# Mutating a minibinder against a CHC2 zinc finger domain

The starting design is an 82-residue minibinder that lays its first helix, a loop and its third helix against a CHC2 zinc finger domain-containing protein from Bacteroidales.

Target sequence: MMNIEHIKSLSLKDYLANKGYYPVKEYTTYGMYRSPFREESSPSFKVDYRANLWYDFGRGEGGSIIDLVMKLHGCTLSQSIGLLENRVRLALLRRTTLNDR

Starting binder: ESIFEEARRLLRRDVRELLESEDSEEAIEQVRRRFLEFLRSMRNDPDFRHFFRGMDEEDFRNFADNYADYIRELLREARRRR

Predicted complex (target, then binder):
Amino acid sequence: MMNIEHIKSLSLKDYLANKGYYPVKEYTTYGMYRSPFREESSPSFKVDYRANLWYDFGRGEGGSIIDLVMKLHGCTLSQSIGLLENRVRLALLRRTTLNDR
Amino acid sequence: ESIFEEARRLLRRDVRELLESEDSEEAIEQVRRRFLEFLRSMRNDPDFRHFFRGMDEEDFRNFADNYADYIRELLREARRRR
């Protein structure tokens, strides 16, 4: 089982890409996305790659990957941790299948 | 985080003020303009300006438009519950 600090270190960029969200504008240290929380015609959702934190200028809120999962799924902290642990477990199984069994 | 709290505080104030207003669309436009000025102010604040690196006026206008749209949605939700 992973601790909270390890879970918080999971890449926001990778998580969003897995969910089908890609930056509309991208820079070395951050990307601008359309918000995953509501439909927007222009990007207001900043992902800071170095801090691994997000900020939604259109909603006035931000946080870690845990906060993102909680808001996207409408779930508790415990449930968000479980969802993120499941993703890591599934990713490890795919790597084991591809590279070494 | 300090910037998250500043933005959240502003949002709560703006929603509260608008719930007391009768002309929601004109009041929302005023809130949009205030948010745009807030972003400009934060860009000039040495504590926060690094957060806006690479962003221009068009970005800020888009942020403010999205903020106004979000507030409109929150007002609909709040009025539905009353």
């Amino acid at each position: 089982m992973m601790n909270i600090e390890h879970i918080k270190s999971l890449s926001l960029k990778d998580y969003l890409a897995n969910k089908g969200y890609y930056p509309v504008k991208e820079y070395t240290t951050y990307g601008m996305y359309r918000s995953p929380f509501r439909e927007e015609s222009s990007p207001s959702f900043k992902v800071d790659y170095r801090a691994n934190l997000w900020y939604d200028f259109g909603r006035g809120e931000g946080g870690s990957i845990i906060d993102l999962v909680m808001k996207l799924h409408g779930c508790t902290l415990s449930q968000s941790i479980g969802l993120l642990e499941n993703r890591v477990r599934l990713a490890l199984l795919r790597r084991t299948t591809l590279n070494d069994r | 985080e300090s910037i998250f709290e500043e933005a959240r505080r502003l949002l709560r104030r703006d929603v509260r003020e608008l719930l007391e207003s009768e002309d929601s669309e004109e009041a929302i436009e005023q809130v949009r303009r205030r948010f745009l000025e807030f972003l400009r102010s934060m860009r000039n604040d040495p504590d926060f300006r690094h957060f806006f690196r690479g962003m221009d006026e068009e970005d800020f206008r888009n942020f403010a438009d999205n903020y106004a749209d979000y507030i409109r949605e929150l007002l609909r939700e709040a009025r539905r519950r009353r």

Helix 1 sits by the target's Y55, G60 and G62. The binder's loop covers the target's Y30, K46 and F57, while helix 3 reaches from K25 across S42 and S44 to R38 and R59. All structures and binding outcomes here are computed predictions, with no experiment behind them. Each variant is made from, and compared with, the best design so far, called the incumbent.

## F to M at position 4

The binder's F4, in helix 1, rests against the target's Y55 and G62. Is changing it to M likely to harm binding?

No, it is likely neutral. M4 keeps these partners and adds the target's E61, so a flexible nonpolar chain seems an adequate substitute for the ring. The starting design remains the incumbent.

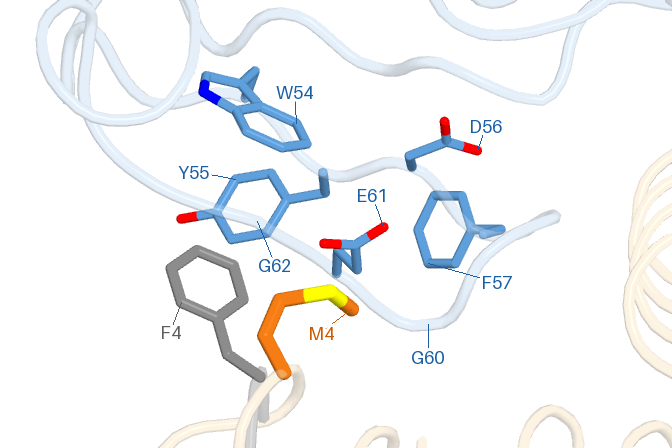
F to M at position 4 near the target's Y55, E61 and G62, with the old side chain gray, the new one orange and target residues blue. These views use one predicted model apiece and draw its polar contacts as dashes; the text counts only contacts that most of the models share.

## M to I at position 55

The binder's loop residue M55 lies against the target's Y30 and F57. If we introduce I, does predicted binding go down?

No, it holds steady, and M stays. The shorter, branched I55 only grazes the target's Y30 and K46. The binder's G54 gains a backbone hydrogen bond to Y30, which may offset the lost packing.

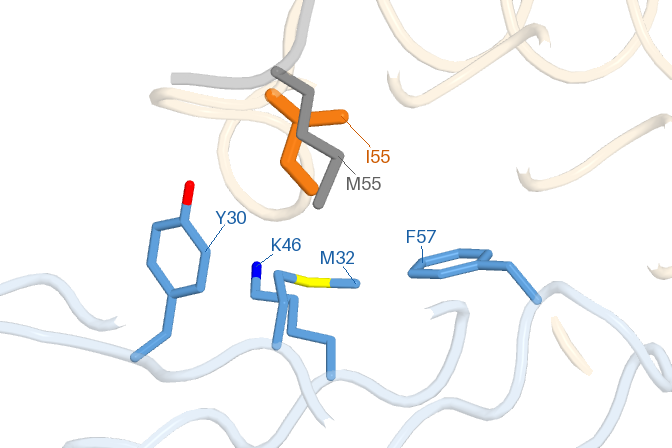
M to I at position 55, with the target's Y30, M32, K46 and F57.

## D to E at position 69

The binder's D69, in helix 3, makes only glancing contact with the target's R38. How would E change the interaction?

It likely wouldn't change it. E69 is longer and equally negative, but still only brushes R38 and forms no salt bridge. The incumbent keeps D.

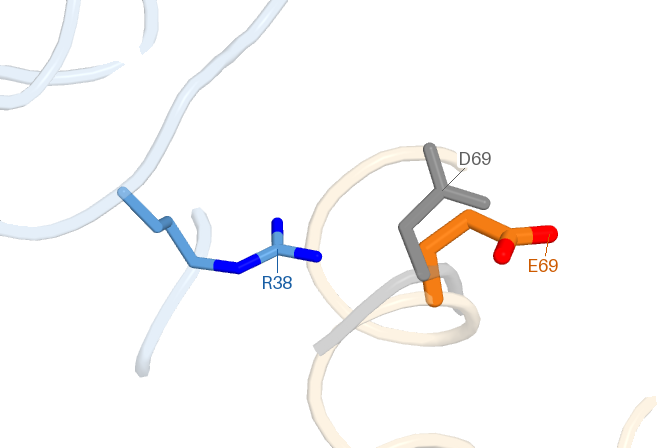
D to E at position 69, beside the target's R38.

## F to L at position 4

The binder's F4 leans on the target's Y55 and G62. What is the predicted effect of L on binding?

Neutral. Like M, L4 touches the target's Y55, E61 and G62, again suggesting that this spot needs no aromatic ring. The incumbent is unchanged.

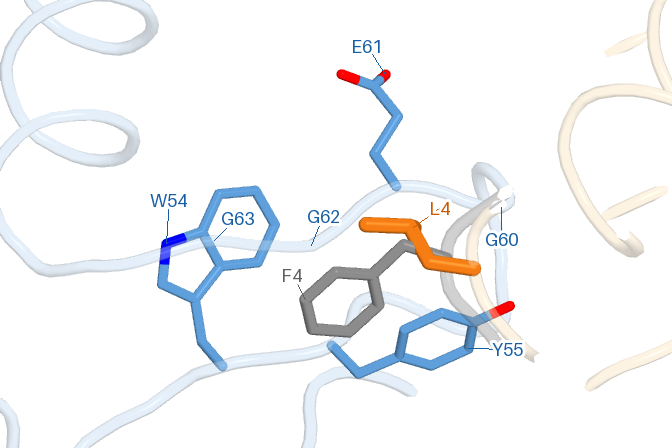
F to L at position 4, near the target's Y55, E61 and G62.

## A to I at position 7

The binder's A7, in helix 1, meets the target's Y55 and G60. Is the variant with I predicted to bind less well than the incumbent?

No, it is predicted to bind better, and it becomes the incumbent. I7 contacts the target's F57 and G60, and the binder's F4 and R8 now also press against G60. The larger nonpolar side chain probably fills space and seats helix 1 more snugly, outweighing the loop's lost contacts with the target's Y30 and K46.

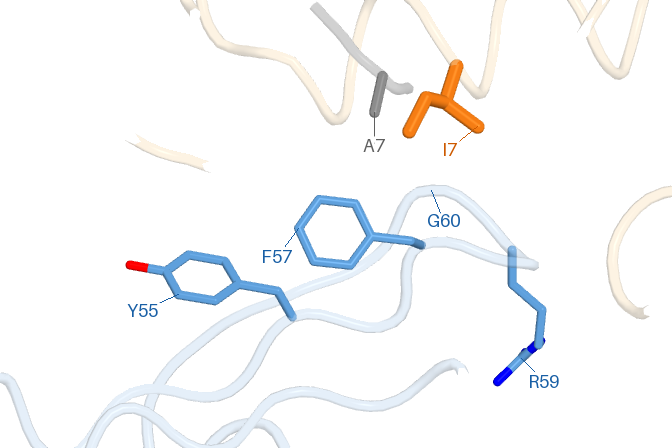
A to I at position 7, with the target's Y55, F57, R59 and G60.

## N to D at position 62

In the incumbent, now carrying I7, the binder's N62 in helix 3 nestles against the target's S42 and P43. Is D likely to harm binding?

Yes, it is likely very harmful, so N stays. D62 keeps S42 but loses P43, and the binder's D69 loses a backbone hydrogen bond to the target's R38. Although similar in size to N, D may pay a price for holding a charge against uncharged partners.

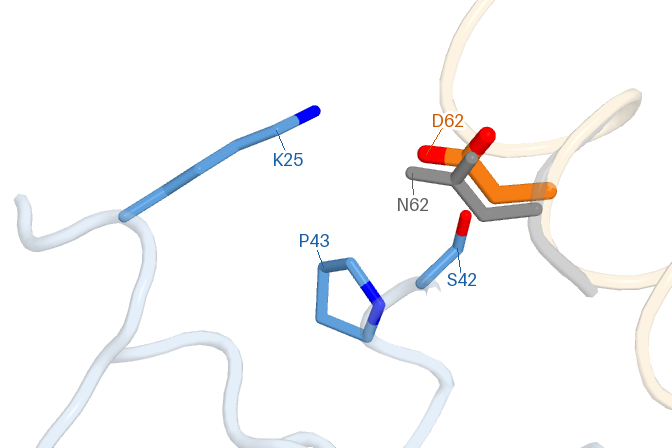
N to D at position 62, with the target's K25, S42 and P43.

## R to D at position 53

The binder's loop residue R53 only skims the target's Y30 and K46. If we reverse its charge with D, does predicted binding drop?

No, it holds steady, and the incumbent stands. D53 is just as peripheral, which probably explains why its charge matters little. The bond between the binder's D69 and the target's R38 disappears here too, so that loss alone need not be costly.

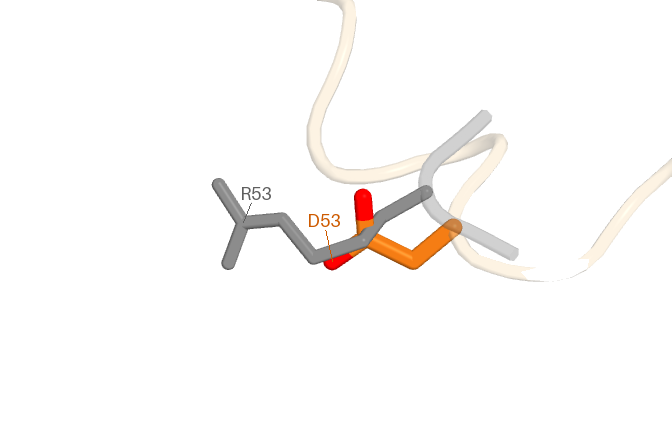
R to D at position 53, with no target residue close enough to be drawn.

## F to Y at position 51

The binder's F51, in the loop, sits against the target's Y55 and F57 and makes a backbone hydrogen bond to K46. How would Y change the interaction?

It would likely weaken it, so F stays. Y51 preserves these contacts, but the binder's M55 loses the target's F57, and the bond from D69 to the target's R38 goes. Accommodating a polar hydroxyl may disturb the loop's fit.

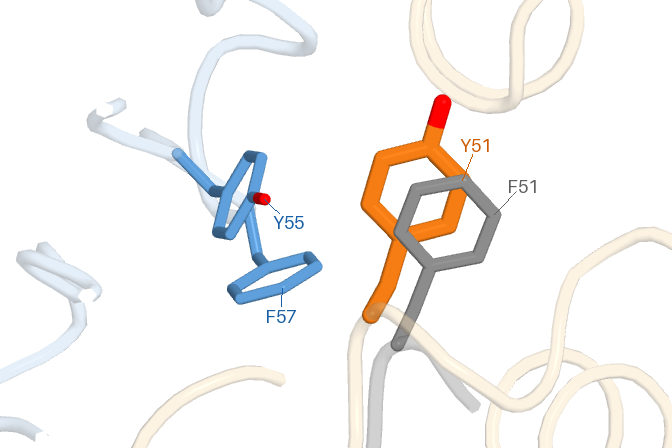
F to Y at position 51, beside the target's Y55 and F57.

## F to N at position 51

The binder's F51 supplies a ring to the target's Y55 and F57. What is the predicted effect of N?

Negative, and the variant is dropped. N51 loses Y55 and hardly reaches the target's K46 or F57, while the binder's D69, Y70 and E73 lose contacts with the target's R38. A small polar amide seems a poor cover for this aromatic patch.

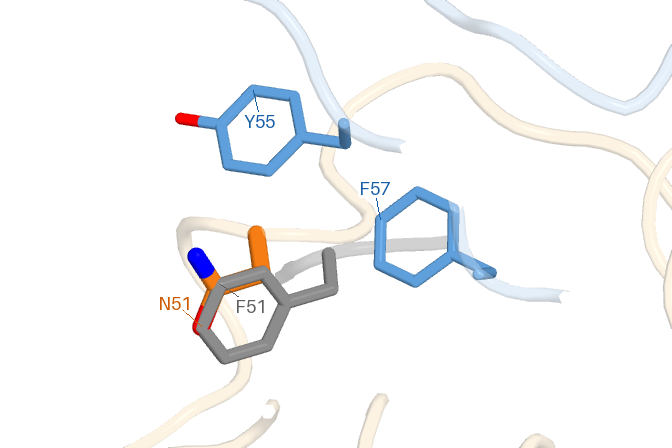
F to N at position 51, near the target's Y55 and F57.

## N to I at position 62

The binder's N62 touches the target's S42 and P43. Is the variant with I predicted to bind less well than the incumbent?

Yes, less well, so N is retained. I62 keeps S42 and loses P43, as D did. Since I is uncharged, charge cannot be the whole story here; the shape and neutral polarity of N probably both suit this loop of the target.

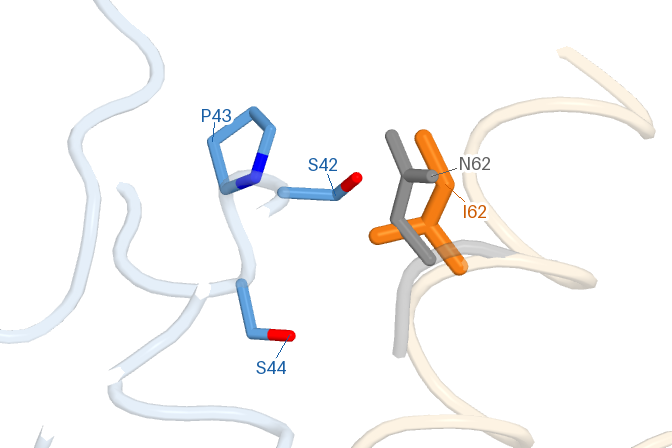
N to I at position 62, with the target's S42, P43 and S44.

## M to K at position 55

In the incumbent, the binder's M55 lies among the target's M32, K46 and F57. Is K likely to harm binding?

Yes, it is likely very harmful, and M stays. The variant cannot be placed on the target with confidence, so its contacts are unknown. A positive charge in a largely nonpolar site, next to the target's positive K46, is a plausible cause.

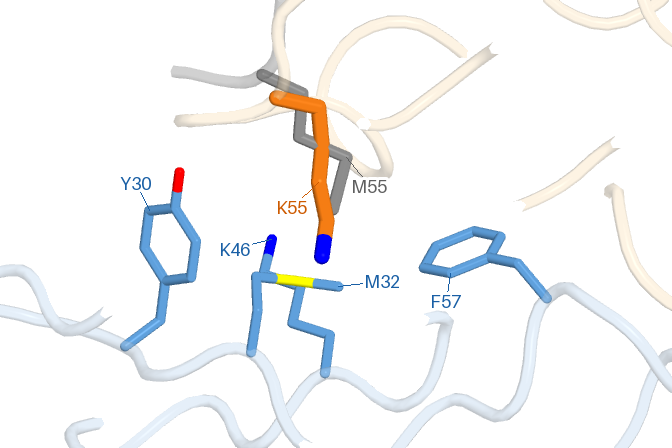
M to K at position 55, with the variant laid onto the incumbent's pose near the target's Y30, M32, K46 and F57.

## R to K at position 8

The binder's R8, in helix 1, lies along the target's G60 and donates a hydrogen bond to its backbone. If we introduce K, does predicted binding go down?

Yes, it drops, so R stays. K8 trades G60 for a salt bridge with the target's E61, and the binder's F51 and M55 come away from the target's F57. The broad guanidinium group of R may anchor the helix in a way that charge alone cannot.

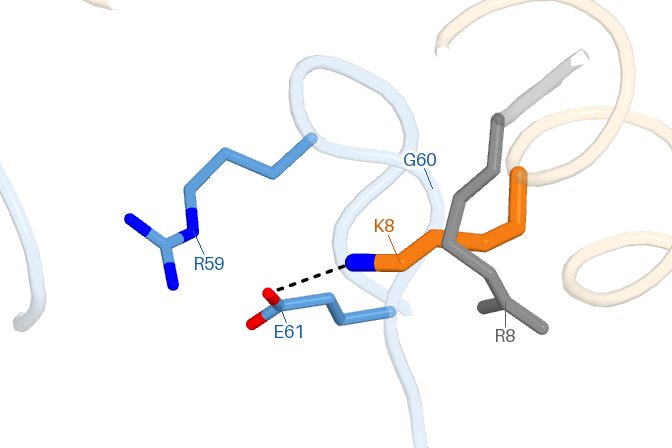
R to K at position 8, with the target's R59, G60 and E61.

## F to Q at position 51

The binder's F51 contacts the target's Y55 and F57, with its backbone bonded to K46. How would Q change the interaction?

It would likely weaken it, and F is kept. Q51, though longer than N, also just grazes the target's K46 and F57. Together with Y and N, this suggests that the site prefers a large side chain without polar groups.

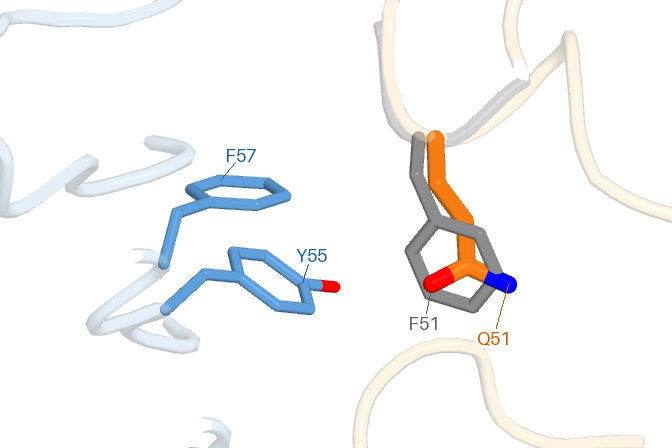
F to Q at position 51, near the target's Y55 and F57.

## F to Y at position 4

With I7 present, the binder's F4 touches the target's Y55, G60, E61 and G62. What is the predicted effect of Y?

Negative, and strongly so; the incumbent stands. Y4 keeps the same partners, while the binder's F51 loses the target's F57. These contacts do little to explain so large a drop, though the hydroxyl may crowd the site or be buried without a partner.

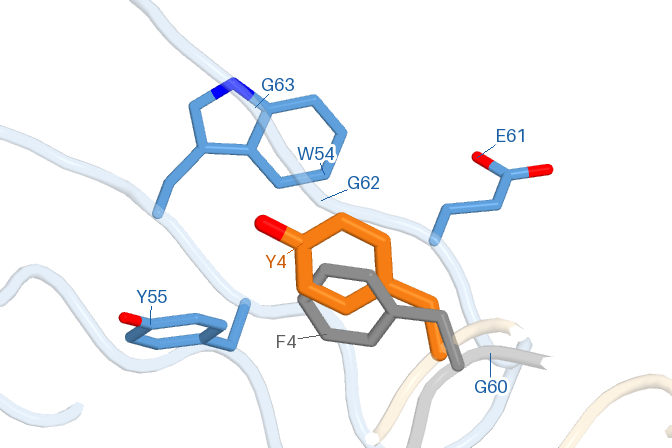
F to Y at position 4, with the target's Y55, G60, E61 and G62.

## M to Y at position 55

The binder's M55 fits against the target's M32, K46 and F57. Is the variant with Y predicted to bind less well than the incumbent?

Yes, far less well, so M stays. The new ring keeps those partners and adds a hydrogen bond to K46, and further contacts appear elsewhere. However, the binder's N66 loses its packing against the target's E40 and its bond to the backbone of S42. The bulky ring may shift helix 3, a cost that local gains do not repay.

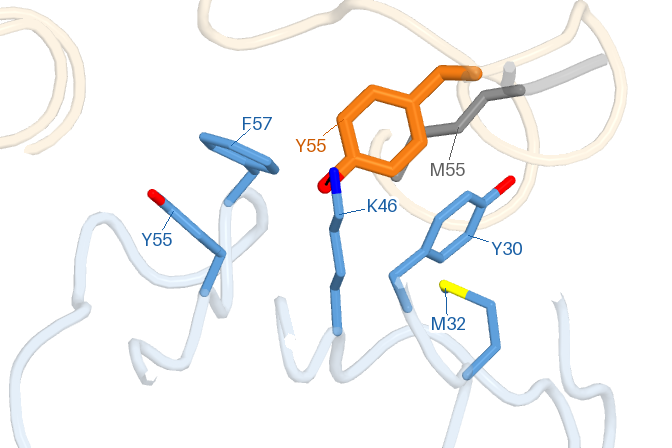
M to Y at position 55, with the target's Y30, M32, K46 and F57.

## Y to K at position 70

The binder's Y70, in helix 3, rests against the target's R38 and R59. Is K likely to harm binding?

Yes, it is likely very harmful, and Y is retained. K70 loses R38 and brings its positive charge close to R59. Despite some gains elsewhere, the binder's R8, M55 and N66 also lose contacts. An aromatic ring can interact favorably with arginines, whereas K is probably repelled.

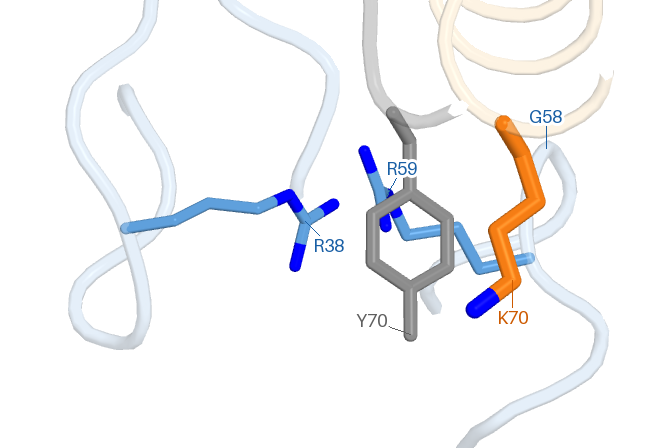
Y to K at position 70, with the target's R38, G58 and R59.

## F to M at position 4, alongside I7

The incumbent's F4 contacts the target's Y55, G60, E61 and G62. If we introduce M in this background, does predicted binding go down?

No, it goes up sharply, and this variant becomes the incumbent. M4 gives up G62 and reaches the target's D56 and F57 while keeping Y55, G60 and E61; the binder's F51 loses F57. The same mutation was predicted to be neutral beside A7, so its benefit depends on I7. That neighbor, one helical turn away, probably creates a fit that flexible M exploits better than a rigid ring.

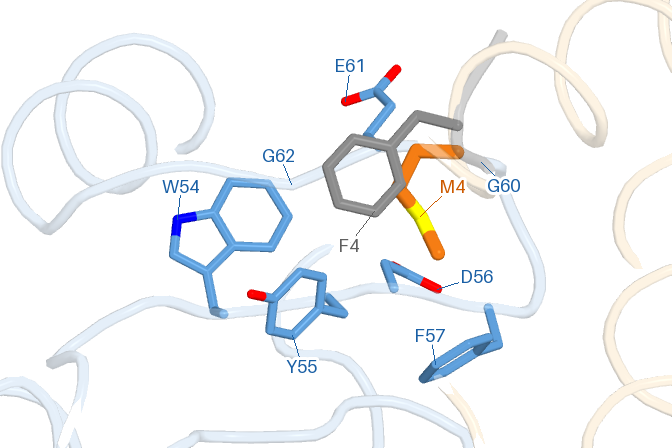
F to M at position 4, with the target's Y55, D56, F57, G60 and E61.

## What this target wants from a binder

The best design overall carries A to I at position 7 and F to M at position 4. It has a confidently modelled interface and is predicted to bind far better than the start.

Final binder: ESIMEEIRRLLRRDVRELLESEDSEEAIEQVRRRFLEFLRSMRNDPDFRHFFRGMDEEDFRNFADNYADYIRELLREARRRR

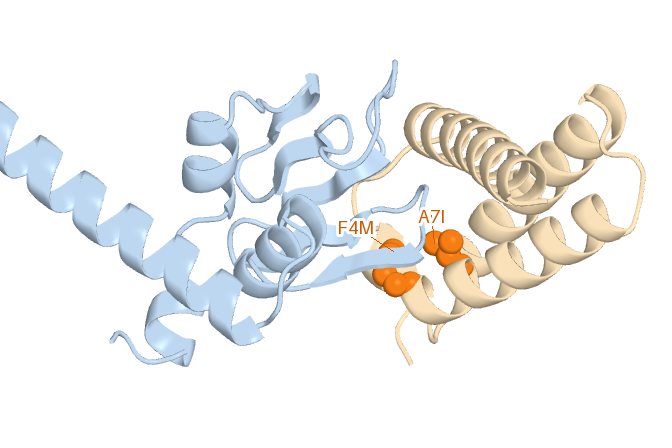
The final complex, with the target pale blue, the binder pale orange and the side chains that differ from the start as orange spheres.

The predictions favor nonpolar cover for the target's Y55, F57 and G60. On helix 1, that means flexible M4 together with I7, and R8 bonding to the backbone of the target's G60. In the binder's loop, they favor F at position 51 and a medium-sized nonpolar residue at 55. Along helix 3, they favor neutral N62 against the target's S42 and P43, and aromatic Y70 against R38 and R59.

The binder's F52 and F63 also cover the target's F57, N66 bonds to E40, S42 and S44, and acidic residues pair with K25 and R38, but these positions are untested. Binder positions 53 and 69 tolerate the mutations tried.

The predictions disfavor Y at binder positions 4, 51 and 55, amides at 51, D or I at 62, and K at 8, 55 or 70. A new hydrogen bond or salt bridge is no guarantee of improvement when the surrounding fit suffers.